# Mutational analysis of a minibinder against ribonuclease VapC

The target is the bacterial ribonuclease VapC: MGAERHGNDPGRHRRAGRPRRPLGEQRVTAALLDTHVLVWWLNQESRLSPGQREAIEAASPDTPLHVSDISLWEVAVLQSLGRIRLALPLREWLDKAVAPPLVRRQGISPAIATEVAALPDWFHRDPADRILVATARVLGATLLTQDRRIVEAALAPTVD

The starting design is a 93-residue minibinder: NSSLKEEKEEMKSVLYILHVMLLADLAKDPNLKKYAEKYKDISEDNLDYETIKKMLEELENDEKVKDEDLKEVIEKFKDFLIVYKKMKKEAEQ

A model of the two together, with the target as the first chain:
């Protein structure tokens, strides 16, 4: 007669003899800063949320902060027009904003440009916001922003 | 100075990206798609400050530009263009 299956209790899985990983370790998700968060961080302003501060403080050379080229140019434009104040001359400030190894500068690559084209037509038209959302999607990064239009669009993970 | 020339070229590439994105927005509006057709031939290599400035002035004066989001985009593009002109001047010294 055919072999009958015994019950589906395969017994205990063998436990490896190695210790559990320590509790409290967190995966550090790559963070991309929007332009305002970048400015608040480097100018040491209190406007960073606790979650944004925690994400920035978790960064390391192995899991750096990301800053898009579009944010560098937004800061340059705003400063040149007198719409923001920087604590340093513009070039020195920008050099610090992308200083390795903590920060990785992100260009607007063909992959990012393709992702911009894939964003829905209903999303806010600001080209910097579209580039930042696309960059976060390509990197698999969390975008640090307090812009409600970005947060509520839910097109990329955010920390507000 | 070669650093200034590199920065100018980077800004030119950014302006080109902004231009293409603006034309895509204009092409979607039946009242404004004429601008996308008129200005579609600007290339990154042939990015001309005066031609882009003319386009933005035409858009500012067009009463059919009613979308506040689009008006903000136009103003941002003007701001970038002003800074690019300054960079071009400095790179030529």
């Amino acid at each position: 007669m055919g072999a009958e299956r015994h019950g589906n209790d395969p017994g205990r899985h063998r436990r490896a003899g190695r210790p559990r990983r320590p509790l409290g370790e967190q995966r550090v998700t790559a963070a991309l800063l929007d332009t305002h968060v970048l400015v608040w961080w480097l100018n040491q302003e209190s406007r960073l949320s606790p979650g944004q501060r925690e994400a920035i403080e978790a960064a390391s050379p192995d899991t750096p902060l990301h800053v898009s080229d579009i944010s560098l140019w937004e800061v340059a434009v705003l400063q040149s027009l007198g719409r923001i104040r920087l604590a340093l001359p513009l070039r020195e400030w920008l050099d610090k904003a992308v200083a390795p190894p903590l920060v990785r500068r992100q260009g607007i690559s063909p992959a990012i440009a393709t992702e911009v084209a894939a964003l829905p037509d209903w999303f806010h038209r600001d080209p910097a916001d579209r580039i930042l959302v696309a960059t976060a999607r390509v990197l698999g990064a969390t975008l640090l922003t307090q812009d409600r239009r970005i947060v509520e669009a839910a097109l990329a993970p955010t920390v507000d | 100075n070669s650093s200034l020339k590199e920065e100018k070229e980077e800004m030119k590439s950014v302006l080109y990206i902004l231009h293409v994105m603006l034309l895509a927005d204009l092409a979607k509006d039946p009242n404004l798609k004429k601008y996308a057709e008129k200005y579609k031939d600007i290339s990154e290599d042939n990015l001309d400050y005066e031609t882009i400035k003319k386009m933005l002035e035409e858009l500012e004066n067009d009463e059919k530009v009613k979308d506040e989001d689009l008006k903000e985009v136009i103003e941002k593009f003007k701001d970038f263009l002003i800074v690019y002109k300054k960079m071009k001047k400095e790179a030529e010294q």

The site combines nonpolar patches around target Trp73 and Pro127 with charged neighbours, including target Glu74, Arg91, Arg105, Asp121, Arg125 and Asp126. The binder covers it mainly with helices 1 and 4. All structures and binding outcomes described here come from computation, and none has been measured.

Each round mutates the working design, the best so far, and is judged against it. Target residues are marked as such; all others belong to the binder.

## p.Lys28His/p.Val73Trp

With p.Lys28His/p.Val73Trp, predicted affinity falls sharply. In helix 1, His28 loses the lysine's salt bridge to target Asp121. In helix 4, Val73 rests against target Arg125 and Pro127, whereas tryptophan keeps only the proline. Lost charge or added bulk could be responsible, and the starting design stays.

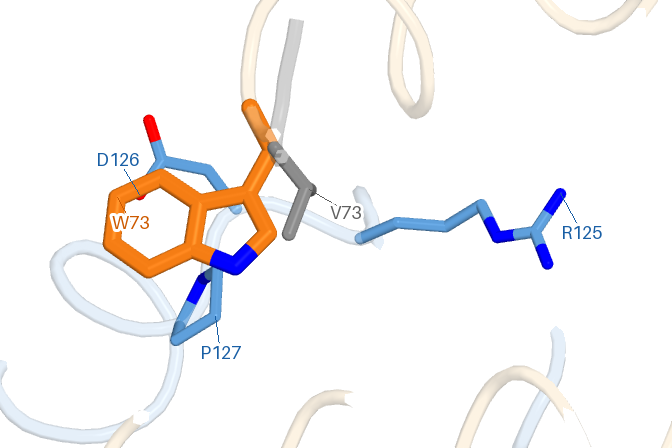
Mutation p.Val73Trp near target Arg125 and Pro127, with the old side chain gray, the new one orange and target residues blue. Throughout, dashed lines are the polar contacts of just the one model drawn; some don't hold up in repeat predictions, and the text doesn't count them.

## p.Leu18Val/p.Met21Phe

The p.Leu18Val/p.Met21Phe variant is predicted to bind far worse. Val18 still reaches target Pro127 from helix 1. Met21 lies among target Val116, Pro127, Arg130 and Ile131, but Phe21 meets only target Ala113 and Val116, suggesting that a rigid ring fits less well than flexible methionine. Neither mutation is kept.

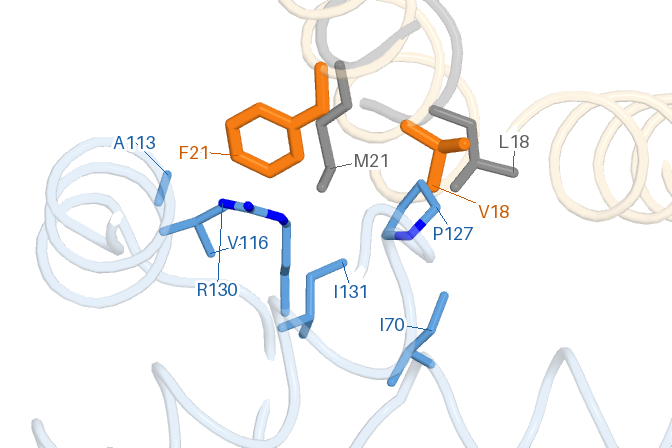
Mutations p.Leu18Val/p.Met21Phe among target Ala113, Val116, Pro127, Arg130 and Ile131.

## p.Glu7Arg/p.Ile17Leu

After p.Glu7Arg/p.Ile17Leu, the modelled interaction gets much weaker. Reversing the charge at position 7 removes a helix 1 salt bridge to target Arg91, while Leu17 retains target Ile108 and adds target Ile131. Arginine may be unwelcome near a basic residue, although its effect is not isolated. Both are discarded.

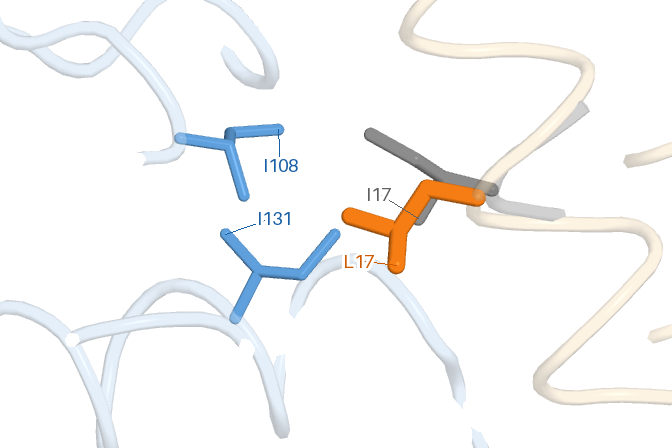
Mutation p.Ile17Leu beside target Ile108 and Ile131.

## p.Ile17Leu/p.Phe80Met

Predicted affinity decreases greatly with p.Ile17Leu/p.Phe80Met. Leu17 again preserves the contact with target Ile108. On helix 4, Phe80 spans target Ile70, Trp73, Glu74 and Val77, of which methionine reaches only the tryptophan and valine. A narrower side chain probably covers this patch poorly, and the pair is dropped.

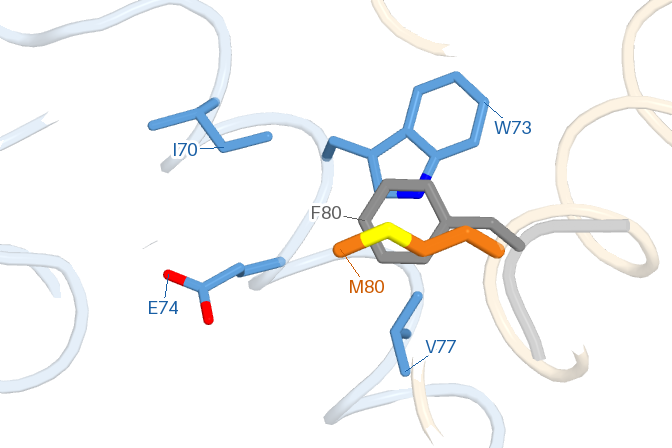
Mutation p.Phe80Met facing target Ile70, Trp73, Glu74 and Val77.

## p.Glu10Gln/p.Asp69Tyr

The p.Glu10Gln/p.Asp69Tyr design is expected to be a much weaker binder. In helix 1, Gln10 leans on target Trp73 instead of pairing with target Arg105. In helix 4, Asp69 hydrogen-bonds to target His124 and lies against target Arg125, both of which tyrosine merely grazes. Either acid may matter, and both stay.

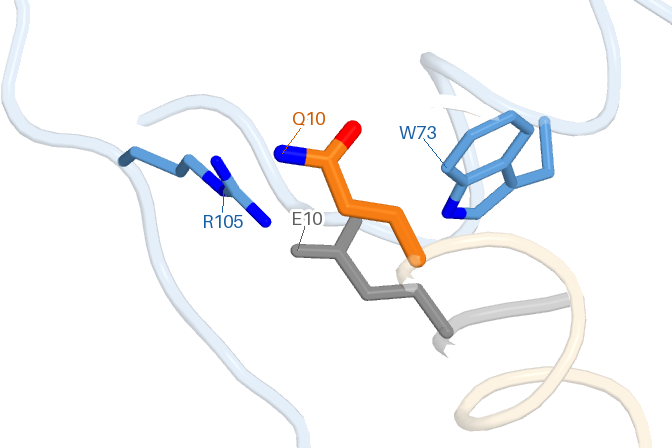
Mutation p.Glu10Gln with target Trp73 and Arg105.

## p.Glu10Met/p.Met11Glu

With p.Glu10Met/p.Met11Glu, predicted affinity falls steeply. Met10 cannot form the salt bridge to target Arg105. Glu11 still meets target Trp73, as methionine does, but placing a carboxylate against that ring probably carries a cost in lost hydration. The working design is unchanged.

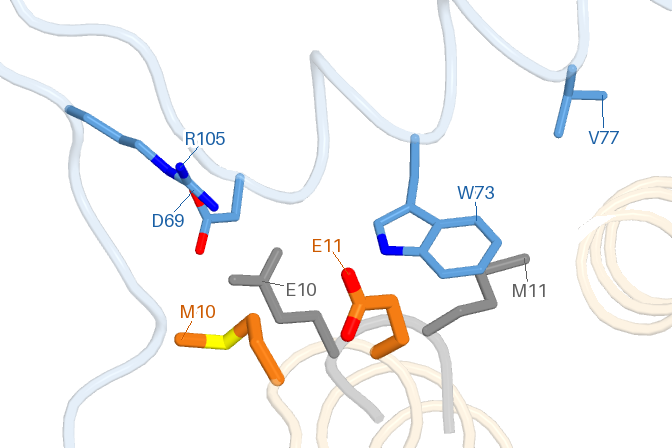
Mutations p.Glu10Met/p.Met11Glu near target Asp69, Trp73, Val77 and Arg105.

## p.Glu7Asp/p.Phe80Lys

The modelled interaction becomes far weaker with p.Glu7Asp/p.Phe80Lys. Asp7 preserves the bridge to target Arg91, so suspicion falls on Lys80, which brings charge to a largely nonpolar patch and loses target Ile70 and Glu74. Nearby Lys76 also loses its bridge to target Glu74. The variant is set aside.

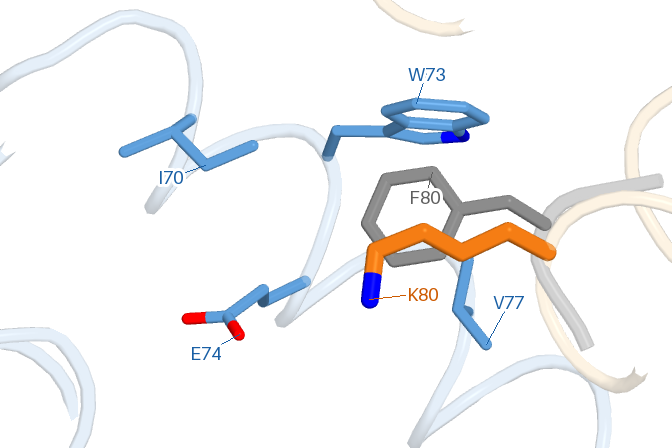
Mutation p.Phe80Lys opposite target Ile70, Trp73, Glu74 and Val77.

## p.Lys76Glu/p.Ile82Thr

The p.Lys76Glu/p.Ile82Thr variant is predicted to bind much worse. Lys76 in helix 4 bridges target Glu74 and Asp126, and glutamate puts a negative charge beside both. Position 82 only brushes target Leu81 before and after, making repulsion at position 76 the likelier cause. Neither is adopted.

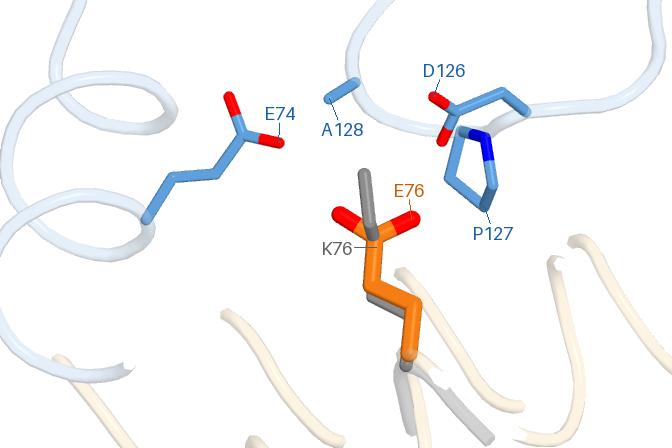
Mutation p.Lys76Glu beside target Glu74 and Asp126.

## p.Met11Leu/p.Val73Ala

Predicted affinity is about the same after p.Met11Leu/p.Val73Ala. Leucine takes over methionine's nonpolar contact with target Trp73, while Ala73 largely withdraws from target Arg125 and Pro127. A new salt bridge between Glu72 and target Arg149 may offset that loss. Without a gain, the working design stands.

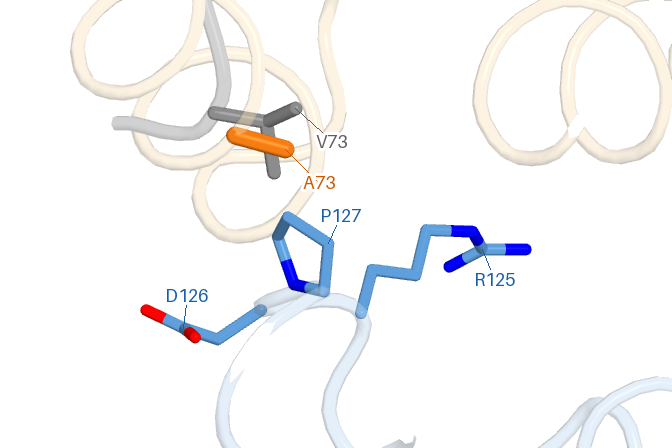
Mutation p.Val73Ala near target Arg125, Asp126 and Pro127.

## p.Lys28Glu/p.Lys76Glu

With p.Lys28Glu/p.Lys76Glu, the design is expected to be a far weaker binder. Glu28 now faces target Asp121, and Glu76 faces target Glu74 and Asp126. Salt bridges give way to like charges on both helices, which plausibly explains the result. Both lysines remain in the working design.

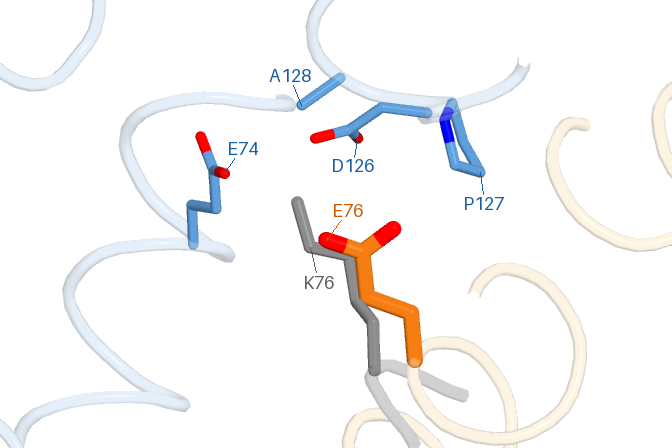
Mutation p.Lys76Glu with target Glu74, Asp126, Pro127 and Ala128.

## p.Ser3Tyr/p.Asp79Val

Predicted affinity decreases sharply with p.Ser3Tyr/p.Asp79Val. Ser3 makes only glancing contact with target Arg91, and tyrosine finds no stable partner. On helix 4, Val79 keeps target Leu81 and adds target Val77 but forfeits the bridge to target Arg83. The extra nonpolar contact apparently does not compensate, and the pair is discarded.

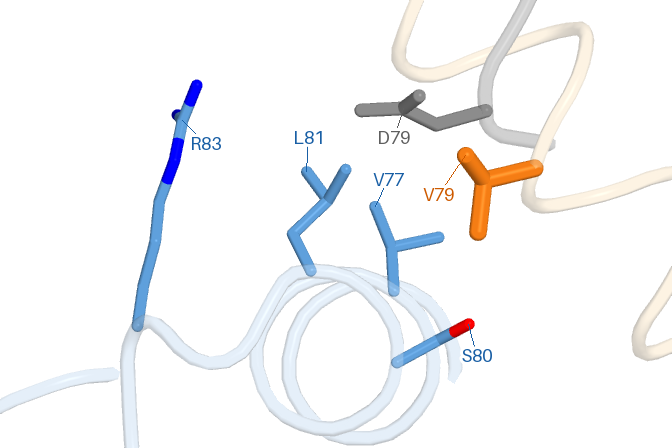
Mutation p.Asp79Val among target Val77, Leu81 and Arg83.

## p.Asp67Ser/p.Phe80Met

After p.Asp67Ser/p.Phe80Met, the modelled interaction is much weaker. Serine removes the salt bridge from loop residue Asp67 to target Arg125. Met80 again misses target Ile70 and Glu74, and Met87 parts from target Trp73. Both mutations may contribute, and neither is retained.

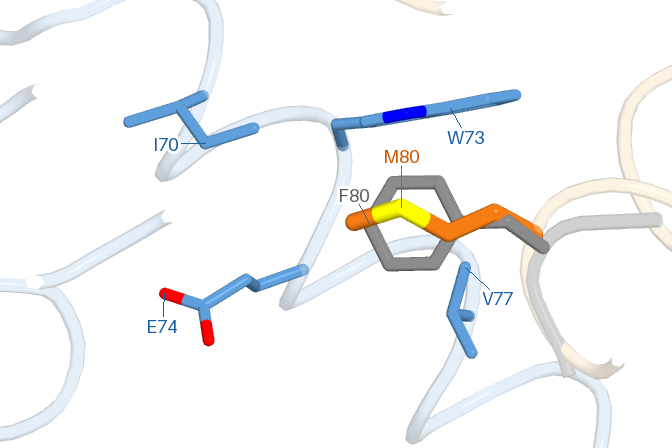
Mutation p.Phe80Met beside target Ile70, Trp73, Glu74 and Val77.

## p.Asp25Arg/p.Lys76Arg

The p.Asp25Arg/p.Lys76Arg variant is predicted to bind far worse. Originally, Asp25 in helix 1 pairs with target Arg125, and Lys76 with target Glu74 and Asp126. The variant cannot be placed reliably on the target, so repulsion between Arg25 and target Arg125 remains conjecture. The working design stays.

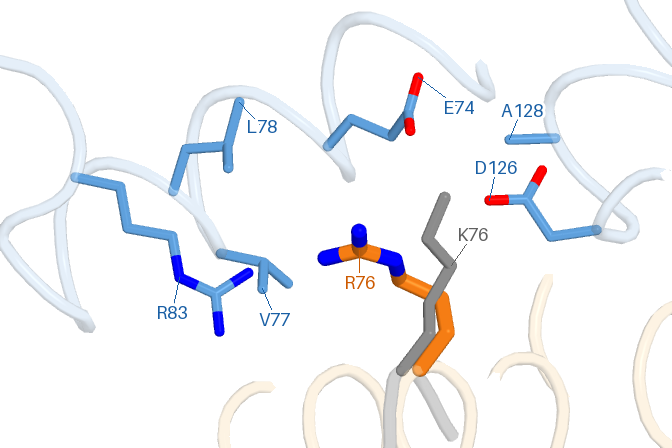
Mutation p.Lys76Arg with target Glu74, Arg83 and Asp126.

## p.Glu7Met/p.Phe77His

With p.Glu7Met/p.Phe77His, predicted affinity rises. Position 7 trades its bridge to target Arg91 for contact with target Trp73, whose broad ring suits methionine. On helix 4, Phe77 has no lasting target contact, and histidine just grazes target Pro127. Covering the tryptophan may be worth more than the ion pair, although the mutations are not tested separately. Both enter the working design.

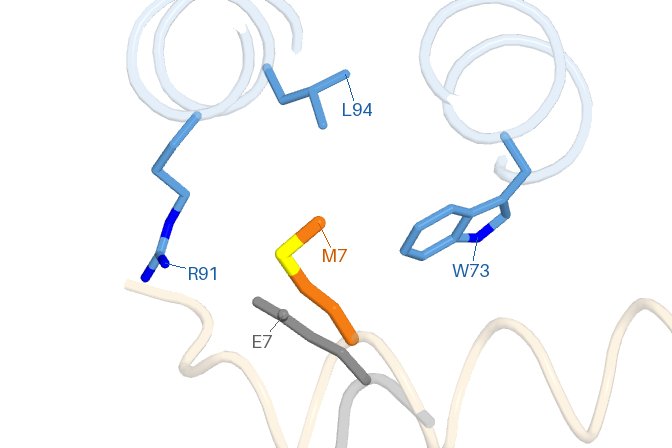
Mutation p.Glu7Met near target Trp73, Arg91 and Leu94.

## p.Asn1Ile/p.Glu10Arg

Adding p.Asn1Ile/p.Glu10Arg makes the modelled interaction far weaker. Neither residue at position 1 engages the target steadily. Arg10 gains a bridge to target Asp69 but sets its charge beside target Arg105, the glutamate's former partner. Positions 7, 10 and 87 also lose target Trp73. These costs seem to outweigh the new bridge, and the pair is dropped.

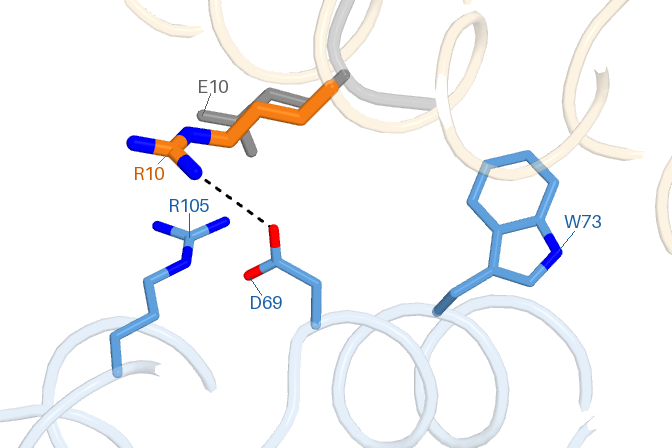
Mutation p.Glu10Arg among target Asp69, Trp73 and Arg105.

## p.Ser2Glu/p.Val73Ala

The p.Ser2Glu/p.Val73Ala variant is predicted to bind about as well as the working design. Position 2 lacks a stable partner either way. Ala73 keeps target Arg125 but loses target Pro127, while Leu70 gains contact with that arginine. A small residue again appears tolerable, but neither mutation is carried forward.

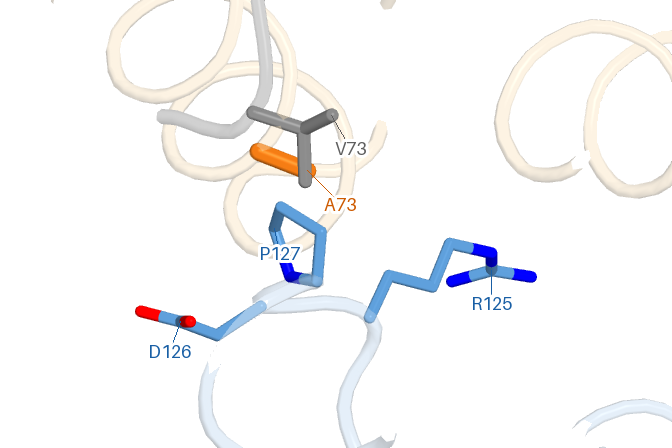
Mutation p.Val73Ala facing target Arg125, Asp126 and Pro127.

## p.Glu72Gln/p.Phe80Lys

Predicted affinity falls heavily with p.Glu72Gln/p.Phe80Lys. Position 72 only skims target Arg149 in either form. Of the phenylalanine's partners, Lys80 retains just target Trp73, and Lys76 again loses its bridge to target Glu74. The missing ring is the likelier cause, and the variant is set aside.

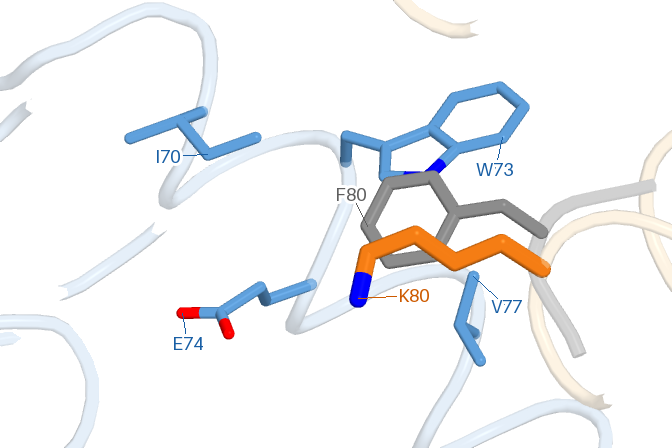
Mutation p.Phe80Lys with target Ile70, Trp73, Glu74 and Val77.

## p.Val14Ile/p.Val20Gln

With p.Val14Ile/p.Val20Gln, predicted affinity increases. Both lie in helix 1, where Ile14 rests on target Trp73 as valine does, and position 20 has no steady target partner before or after. Isoleucine's extra carbon may fit the ring more closely, but the contacts alone do not explain the gain. Both mutations are kept.

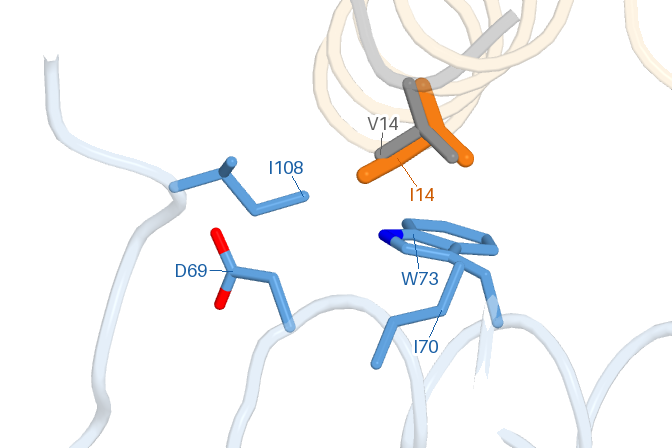
Mutation p.Val14Ile near target Ile70, Trp73 and Ile108.

## The design carrying p.Glu7Met/p.Val14Ile/p.Val20Gln/p.Phe77His

The best design overall is: NSSLKEMKEEMKSILYILHQMLLADLAKDPNLKKYAEKYKDISEDNLDYETIKKMLEELENDEKVKDEDLKEVIEKHKDFLIVYKKMKKEAEQ

It is expected to be a far stronger binder than the starting design, and its interface is modelled with confidence.

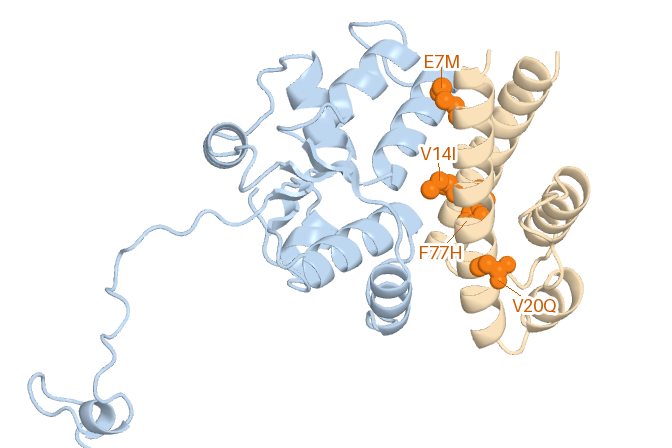
The final complex, with the target pale blue, the binder pale orange and the side chains of p.Glu7Met/p.Val14Ile/p.Val20Gln/p.Phe77His as orange spheres.

## What the predictions favor

The predictions favor nonpolar side chains around target Trp73, supplied by Met7, Met11, Ile14, Met87 and the aromatic Phe80. Leucine appears acceptable at position 11. Around target Pro127 they favor Leu18, flexible Met21 and a small residue, valine or alanine, at position 73.

They also favor complementary charges: Lys76 for target Glu74 and Asp126, Lys28 for target Asp121, Glu10 for target Arg105, Asp79 for target Arg83, and Asp67 and Asp69 beside target Arg125. The salt bridge at position 7, by contrast, appears dispensable when methionine replaces it.

Because mutations come in pairs, these preferences are inferences. On that basis, the predictions argue against neutralizing or reversing the retained charges, introducing charge at positions 11 or 80, giving up the ring of Phe80, and placing bulky aromatic residues at positions 21 or 73.